The surface this nanobody covered was mostly helical, with a few strands along one side: a stretch of hydrophobic side chains bordered by charged ones. It belonged to an RNase H type-1 domain-containing protein from the candidate division Zixibacteria. Plausible as they may sound, all the structures and binding effects here were computed, never measured.

Here was the target: MECFFTSFIREKVSEDGKNALISFTIPDHGIVFRASFKGTVKEVEYAALLALLEFVELNPQLFKNKTLEIYSDSFTLVNQVNRRMYCSKDLEPFRNMALLMQKKIPYSLNLIPVTDNPAMQAIGIANA

And here was the starting nanobody: QVQLQESGGGLVQAGGSLRLSCAASGRTDSISSMGWFRQAPGTEREFVAAILLLIGIAYYADSVKGRFTISIDKAKNTVYLQMNSLKPEDTAVYYCAARSFDSSTNLYEYWGQGTQVTVSS

In silico complex, binder last:
Amino acid sequence: MECFFTSFIREKVSEDGKNALISFTIPDHGIVFRASFKGTVKEVEYAALLALLEFVELNPQLFKNKTLEIYSDSFTLVNQVNRRMYCSKDLEPFRNMALLMQKKIPYSLNLIPVTDNPAMQAIGIANA
Amino acid sequence: QVQLQESGGGLVQAGGSLRLSCAASGRTDSISSMGWFRQAPGTEREFVAAILLLIGIAYYADSVKGRFTISIDKAKNTVYLQMNSLKPEDTAVYYCAARSFDSSTNLYEYWGQGTQVTVSS
């Protein structure tokens, strides 16, 4: 089952707690989720992934016996979660949570171009 | 090893507001998610709202979206449910629940005793 997520900073880029949008989509169920999130630029990307995974845990009837193919347009996040890249101490709690949730939710995490990410289209509609 | 204590229930007229509180104690550092469920007589317990503690992202049942707000005070290990524009159909016992990081299931493991909310017309 394919799942997509992304994020977008509403204000100019800052590592201080800025308002952002997070988004995920699960096309097989027609699900589009959007939420505001306040955090650092790095935390915002992880917040979108964790929001998707919590949604899956809250809705077991929809995902029971499914393996998820999760897609991200963040090179750094994908490689940090897949243990191919260093993860800084400030991001370790987020990355480690995604890995702990993987014990209950079988998923793979894959990179895609931002132009191919349907979760970005949901956010881009608000800005286009 | 986690104890949950609800408070803030009561009787209110339709259109009114209440704020429920749920204080967590014990081994609270293992909690990943907290939420509110409710049960009216003769019905099954239903999901109301949940919050993922690490990022503060909230989830709502469709029946309460726009009227209820879940929030967290991490320093106090306390979750709140602000209930506005209350309807008689919101009458139920409201239960606080928590789920840990280390659980092998997606089930909520810890539950409070419940607090009664009654909405009169």
């Amino acid at each position: 089952m394919e799942c997509f997520f992304t994020s977008f900073i509403r204000e100019k880029v800052s590592e201080d707690g800025k308002n952002a949008l997070i988004s995920f989509t699960i096309p097989d169920h027609g699900i589009v989720f959007r939420a505001s999130f306040k955090g650092t630029v790095k935390e915002v990307e992880y917040a979108a992934l964790l929001a998707l995974l919590e949604f899956v845990e809250l809705n077991p009837q929809l995902f029971k016996n499914k393996t998820l193919e999760i897609y991200s347009d963040s090179f750094t996040l994908v490689n940090q979660v897949n243990r191919r890249m260093y993860c800084s101490k400030d991001l370790e709690p987020f990355r480690n949570m995604a890995l702990l949730m993987q014990k209950k939710i079988p998923y793979s995490l894959n990179l895609i171009p931002v132009t191919d990410n349907p979760a970005m289209q949901a956010i881009g509609i608000a800005n286009a | 090893q986690v104890q949950l204590q609800e408070s803030g229930g009561g009787l209110v007229q339709a259109g009114g507001s209440l704020r429920l509180s749920c204080a967590a104690s014990g081994r609270t550092d293992s909690i990943s998610s907290m939420g509110w469920f409710r049960q009216a007589p003769g019905t099954e317990r239903e999901f109301v709202a949940a919050i993922l503690l690490l990022i503060g992202i909230a989830y709502y049942a469709d029946s309460v979206k726009g009227r209820f707000t879940i929030s967290i005070d991490k320093a106090k290990n306390t979750v709140y449910l602000q209930m506005n524009s209350l309807k008689p159909e919101d009458t139920a016992v409201y239960y606080c629940a928590a789920r840990s990081f280390d659980s092998s299931t997606n089930l909520y493991e810890y539950w409070g005793q419940g607090t009664q909310v009654t909405v009169s017309s």

Numbering ran sequentially along each chain, without any antibody scheme.

We begin with isoleucine in place of the binder's Ser33, which hydrogen-bonded to target Glu54, and arginine in place of Phe101, which lay against target Met97 and Leu100. The predicted binding call was a large loss. No reliable docking emerged. Giving up either the hydrogen bond or the hydrophobic contact could have been responsible.

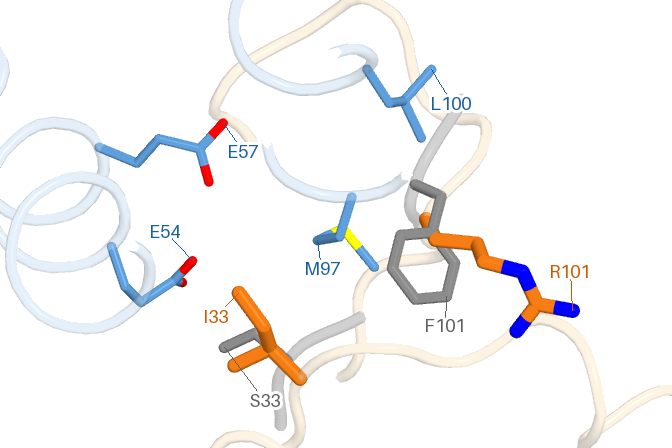
Isoleucine at 33 and arginine at 101 near Glu54, Glu57, Met97 and Leu100, with old side chains gray, new ones orange and target residues blue. Dashes in these pictures mark polar contacts in a single prediction; the text goes by what most predictions agree on, which may be fewer bonds.

The next trial, in CDR3, put lysine in place of Arg99, threonine in place of Phe101 and valine in place of Asn106. Arg99 had formed salt bridges with target Glu54 and Glu57, close to the like-charged Lys104; Asn106 had touched Glu57, and Phe101 the Met97–Leu100 patch. What came out was an improvement in predicted binding, making this the running best. Lys99 kept both bridges without that close approach, perhaps easing repulsion. Thr101 only grazed the target, while Val106 and the backbone of Ser100 reached target Lys104. No substitution could take sole credit.

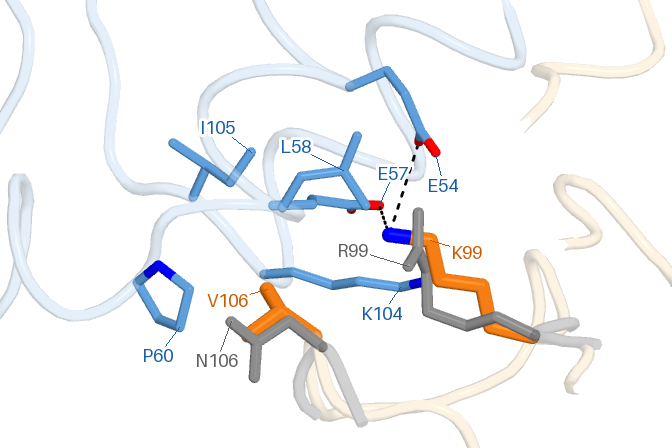
Lysine at 99 and valine at 106, with target Glu54, Glu57 and Lys104.

Then came serine in place of Asp29, which had no lasting contact, and lysine in place of the binder's Ser104, which brushed the target's Lys104. The pair was worth a look, because it improved predicted binding, and it was carried forward. Neither position gained a contact. Binder Val106 now reached target Pro60, but the contacts offered little explanation.

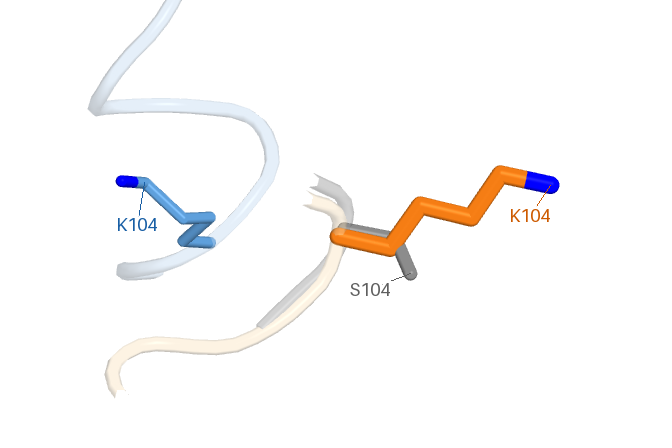
Lysine at binder position 104, with the target's Lys104.

Next was arginine in place of Tyr108, whose ring rested on target Leu58. This variant showed poorer predicted binding. The arginine found no steady partner, and binder Ser33 lost its hydrogen bond. A ring probably covered that leucine better than a flexible, charged chain could.

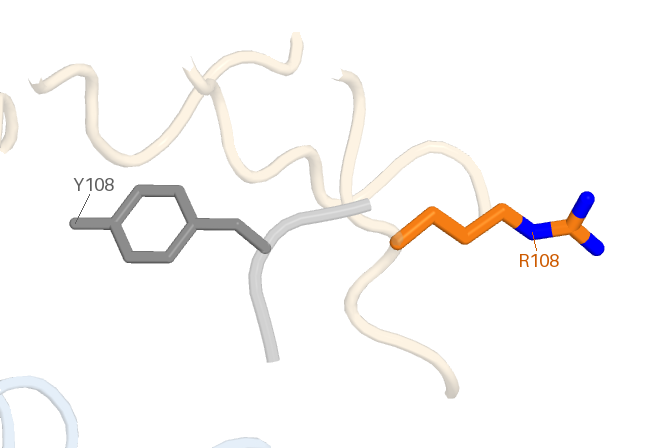
Arginine in place of Tyr108, with the old binder laid onto the new pose and no target residue near enough to draw.

Target Leu58 also touched the binder's Ala50, in CDR2. For tyrosine in place of Ala50, the computed call was a loss. The ring reached target Glu54 as well as Leu58, but the binder shifted and Ser33 lost its hydrogen bond. There was probably too little room.

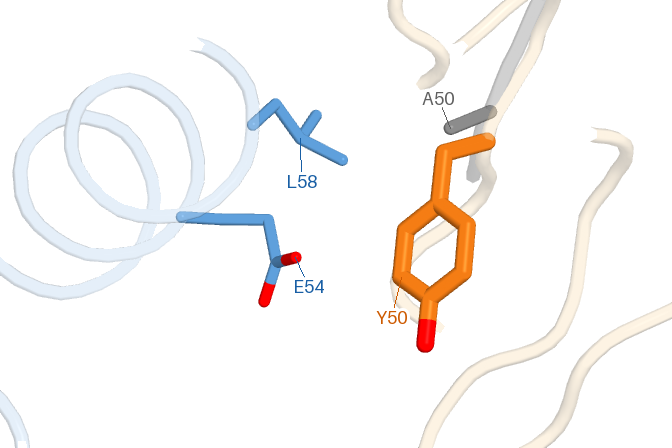
Tyrosine at 50, with target Glu54 and Leu58.

The following trial put valine in place of both Ile55 and Ile57, and arginine in place of Lys99, partner of the two glutamates. Ile55 had nestled among target Phe37, Ala47, Leu50, Ala51 and Phe94, and Ile57 against Ile22 and Phe33. Together they brought a steep decline in predicted binding. The complex had no dependable arrangement. Since the starting design had docked with Arg99, suspicion fell on the shorter valines underfilling their hydrophobic sites, though neither was tried alone.

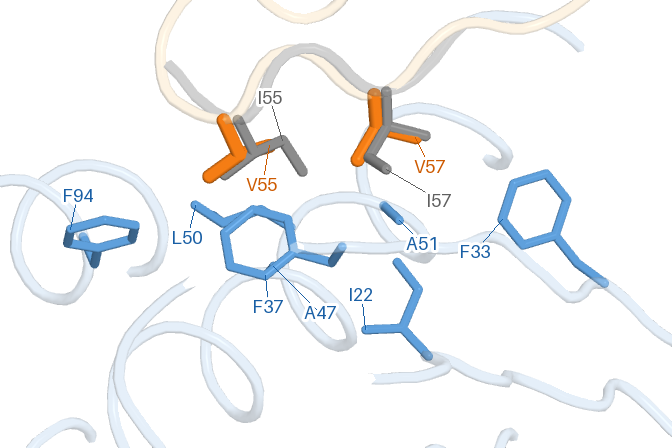
Valines at 55 and 57, with target Ile22, Phe33, Phe37, Leu50 and Phe94.

Over in CDR1, Ser32 just skimmed target Met97. Tyrosine in place of Ser32 deserved attention, because it improved modelled binding and gave a new running best. It hydrogen-bonded to target Glu57 and Lys104 and lay against Met97 and Met101. A hydrophobic ring with a polar tip apparently suited a spot where methionines met charged residues.

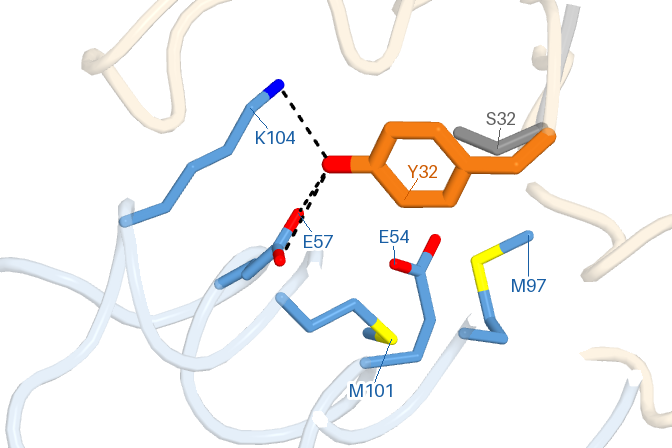
Tyrosine at 32, with target Glu57, Met97, Met101 and Lys104.

Back in CDR2 came phenylalanine in place of Ile55, which now touched target Phe37, Ala47, Leu50 and Phe94. The variant showed far poorer predicted binding. The ring lost Leu50 and reached Glu43, while binder Tyr32 lost hold of target Glu57 and Met101. Extra bulk here seemed to disturb the fit elsewhere.

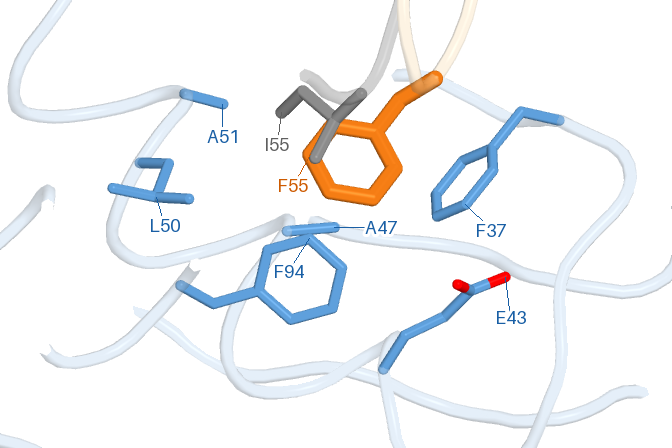
Phenylalanine at 55, with target Phe37, Glu43, Ala47, Leu50 and Phe94.

Another trial combined glutamine in place of Tyr32, with its polar and methionine contacts; isoleucine in place of Leu54, which touched target Phe94; and serine in place of Tyr59. That tyrosine had covered target Phe33, Glu54, Phe55 and Leu58 and hydrogen-bonded to the Ala51 backbone. The predicted call was a heavy loss. Gln32 kept both hydrogen bonds and Ile54 added target Pro93 and Met97, but Ser59 scarcely reached the surface. Losing that ring was the likeliest cause, though it was not isolated.

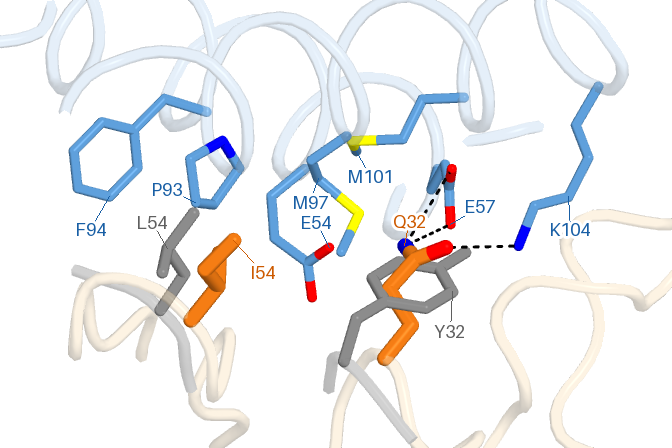
Glutamine at 32 and isoleucine at 54, with target Glu57, Pro93, Phe94, Met97 and Lys104.

Now consider proline in place of Ser100, whose backbone hydrogen-bonded to target Lys104. Introducing it produced a sharp decline in computed binding. That bond vanished, along with both made by binder Tyr32. Proline restricts the backbone and has no amide hydrogen, so it may have reshaped CDR3.

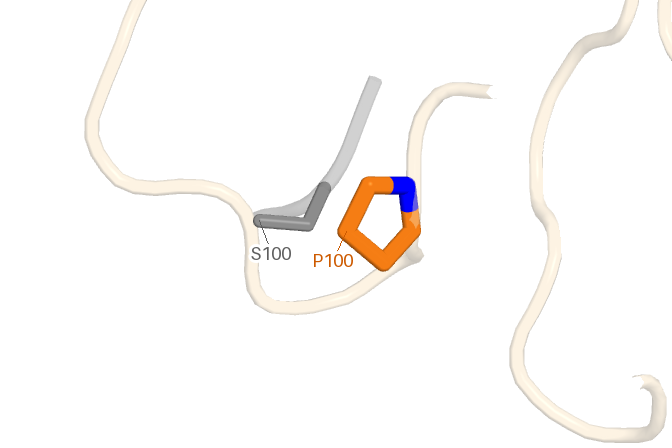
Proline at 100, with no target residue near enough to draw.

Further along that loop came valine in place of Thr101, which now leaned on target Leu100, and glutamine in place of Thr105, whose backbone bonded to target Lys104. The pair merited a look, because it impaired predicted binding. Val101 kept its contact, but Gln105 had none that lasted, and binder Val106 left target Glu57 and Pro60. The loop had probably settled differently.

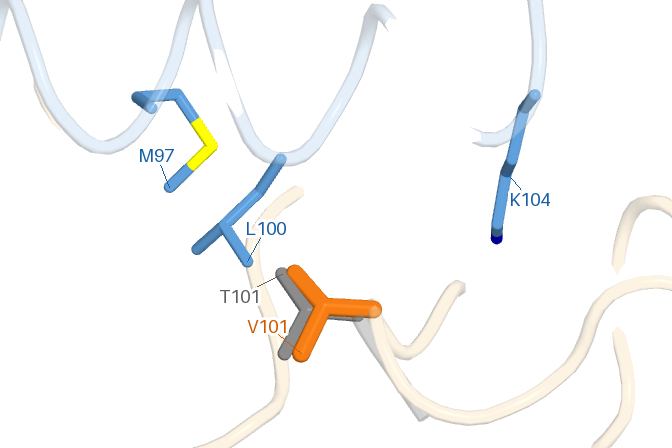
Valine at 101, with target Met97, Leu100 and Lys104.

Then came leucine in place of Tyr32, arginine in place of Ser103 and isoleucine in place of Val106. Tyr32 had spanned the methionines and their charged neighbours, Ser103 had grazed target Lys104, and Val106 had met target Glu57, Pro60 and Ile105. This variant showed much poorer modelled binding. Leu32 retained only Met97, Arg103 made no stable contact, and Ile106 moved to target Leu100 and Met101. Leucine's inability to replace the tyrosine's hydrogen bonds plausibly contributed.

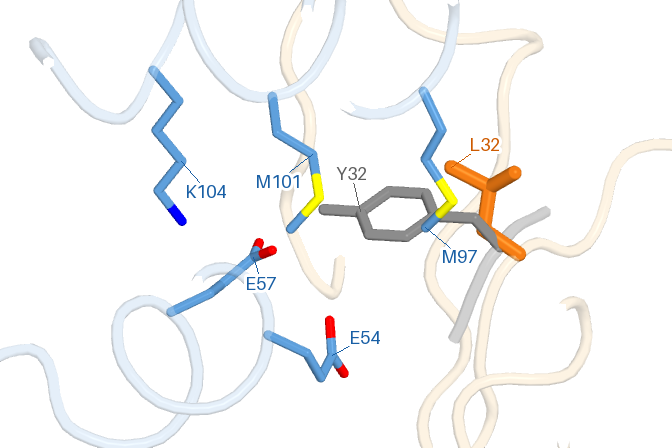
Leucine at 32, with target Glu57, Met97, Met101 and Lys104.

For methionine in place of Leu54, the neighbour of target Phe94, the predicted call was essentially no change, and the running best stood. Methionine also reached target Pro93 and Met97. Apparently either hydrophobic chain would serve, and touching more residues earned nothing by itself.

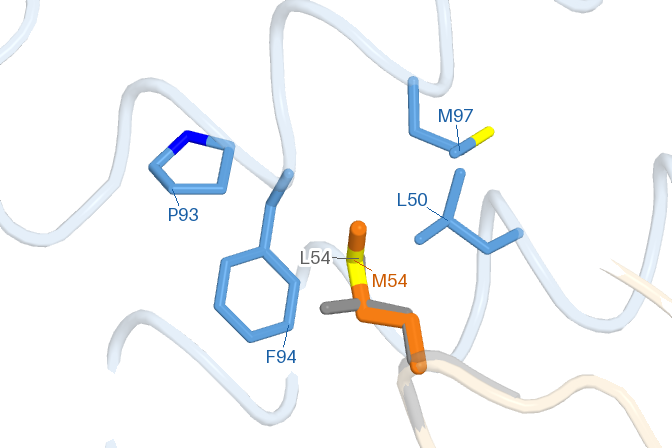
Methionine at 54, with target Pro93, Phe94 and Met97.

Next came leucine in place of Thr101, beside target Leu100, and aspartate in place of Ser103, at the fringe of target Lys104. What followed was a decline in expected binding. Leu101 added target Lys103 and Lys104, but Asp103 formed no salt bridge, and binder Tyr32 and Thr105 each lost a contact with that Lys104. Either substitution might have unsettled the loop.

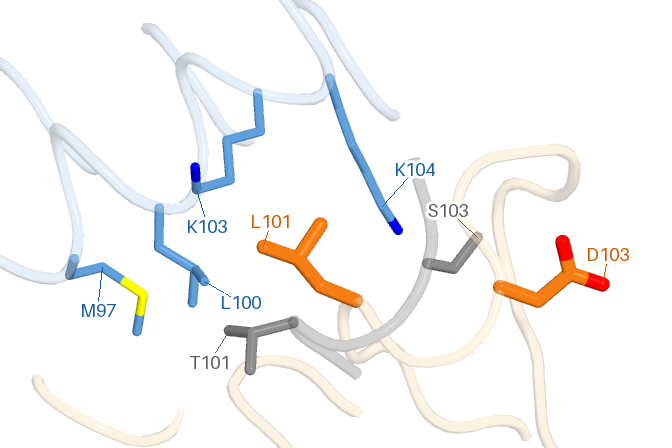
Leucine at 101 and aspartate at 103, with target Leu100, Lys103 and Lys104.

Another pairing was aspartate in place of Ile57, which touched target Ile22 and Phe33, and asparagine in place of Tyr59, which spread from Phe33 to Leu58. It was instructive, because it severely impaired predicted binding. No trustworthy pose was found. Short polar side chains, one of them charged, were presumably a poor match for this oily surface.

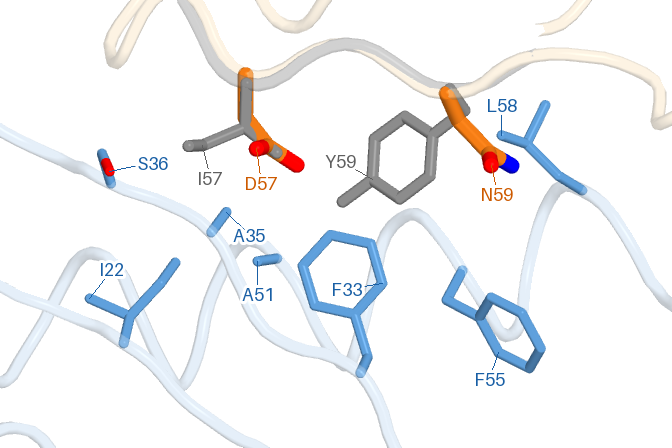
Aspartate at 57 and asparagine at 59, laid onto the earlier design's pose, with target Ile22, Phe33, Phe55 and Leu58.

Then came methionine in place of Tyr59 alone, again replacing the ring that covered that patch and bonded to the backbone of target Ala51. The variant showed poorer predicted binding. Methionine kept the hydrophobic contacts and even added target Phe24, but the hydrogen bond was gone. Tyrosine's hydroxyl, its flat ring, or both seemed to matter.

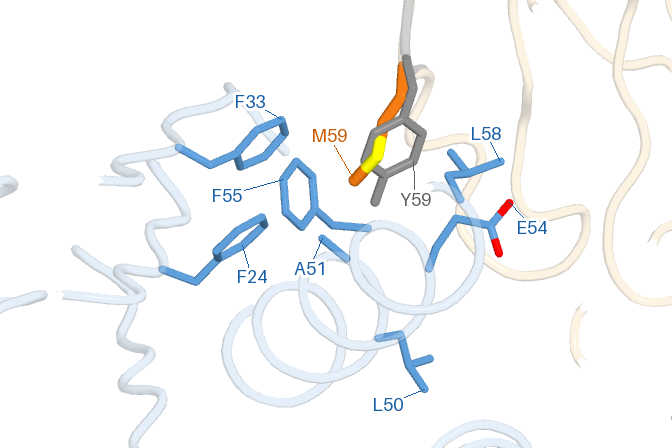
Methionine at 59, with target Phe24, Phe33, Ala51, Phe55 and Leu58.

The overall best therefore carried Ser29, Tyr32, Lys99, Thr101, Lys104 and Val106. Its modelled interface was confident, and it was predicted to bind far better than the starting nanobody.

Here was its sequence: QVQLQESGGGLVQAGGSLRLSCAASGRTSSIYSMGWFRQAPGTEREFVAAILLLIGIAYYADSVKGRFTISIDKAKNTVYLQMNSLKPEDTAVYYCAAKSTDSKTVLYEYWGQGTQVTVSS

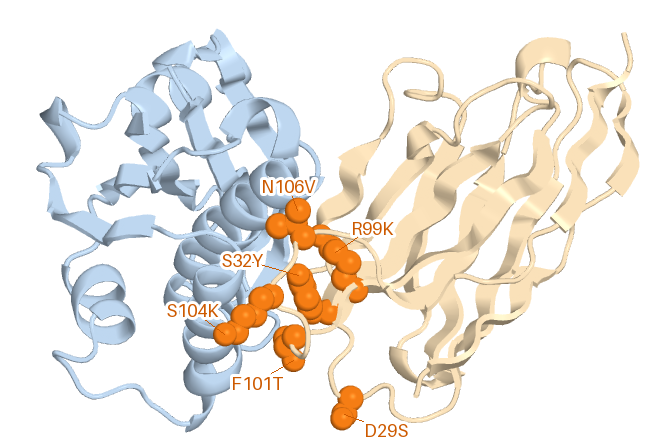
The whole final complex, with the target pale blue, the binder pale orange and side chains differing from the start as orange spheres.

So what did this target want? The predictions favored a snug hydrophobic CDR2: isoleucines at 55 and 57, leucine or methionine at 54, a small residue at 50, and tyrosine at 59 for both coverage and a backbone hydrogen bond. They favored Tyr108 over target Leu58, and Tyr32 linking the target's methionines to Glu57 and Lys104. Binder Ser33 and Lys99 answered the target's glutamates, while the CDR3 backbone at 100 and 105 held target Lys104, with Thr101 and Val106 making contacts on either side.

The predictions argued against aromatic bulk at 50 or 55, proline at 100 and arginine at 108, and, less cleanly, against short or polar replacements at 55, 57 and 59. Above all, they favored new contacts that left the existing hydrogen bonds intact.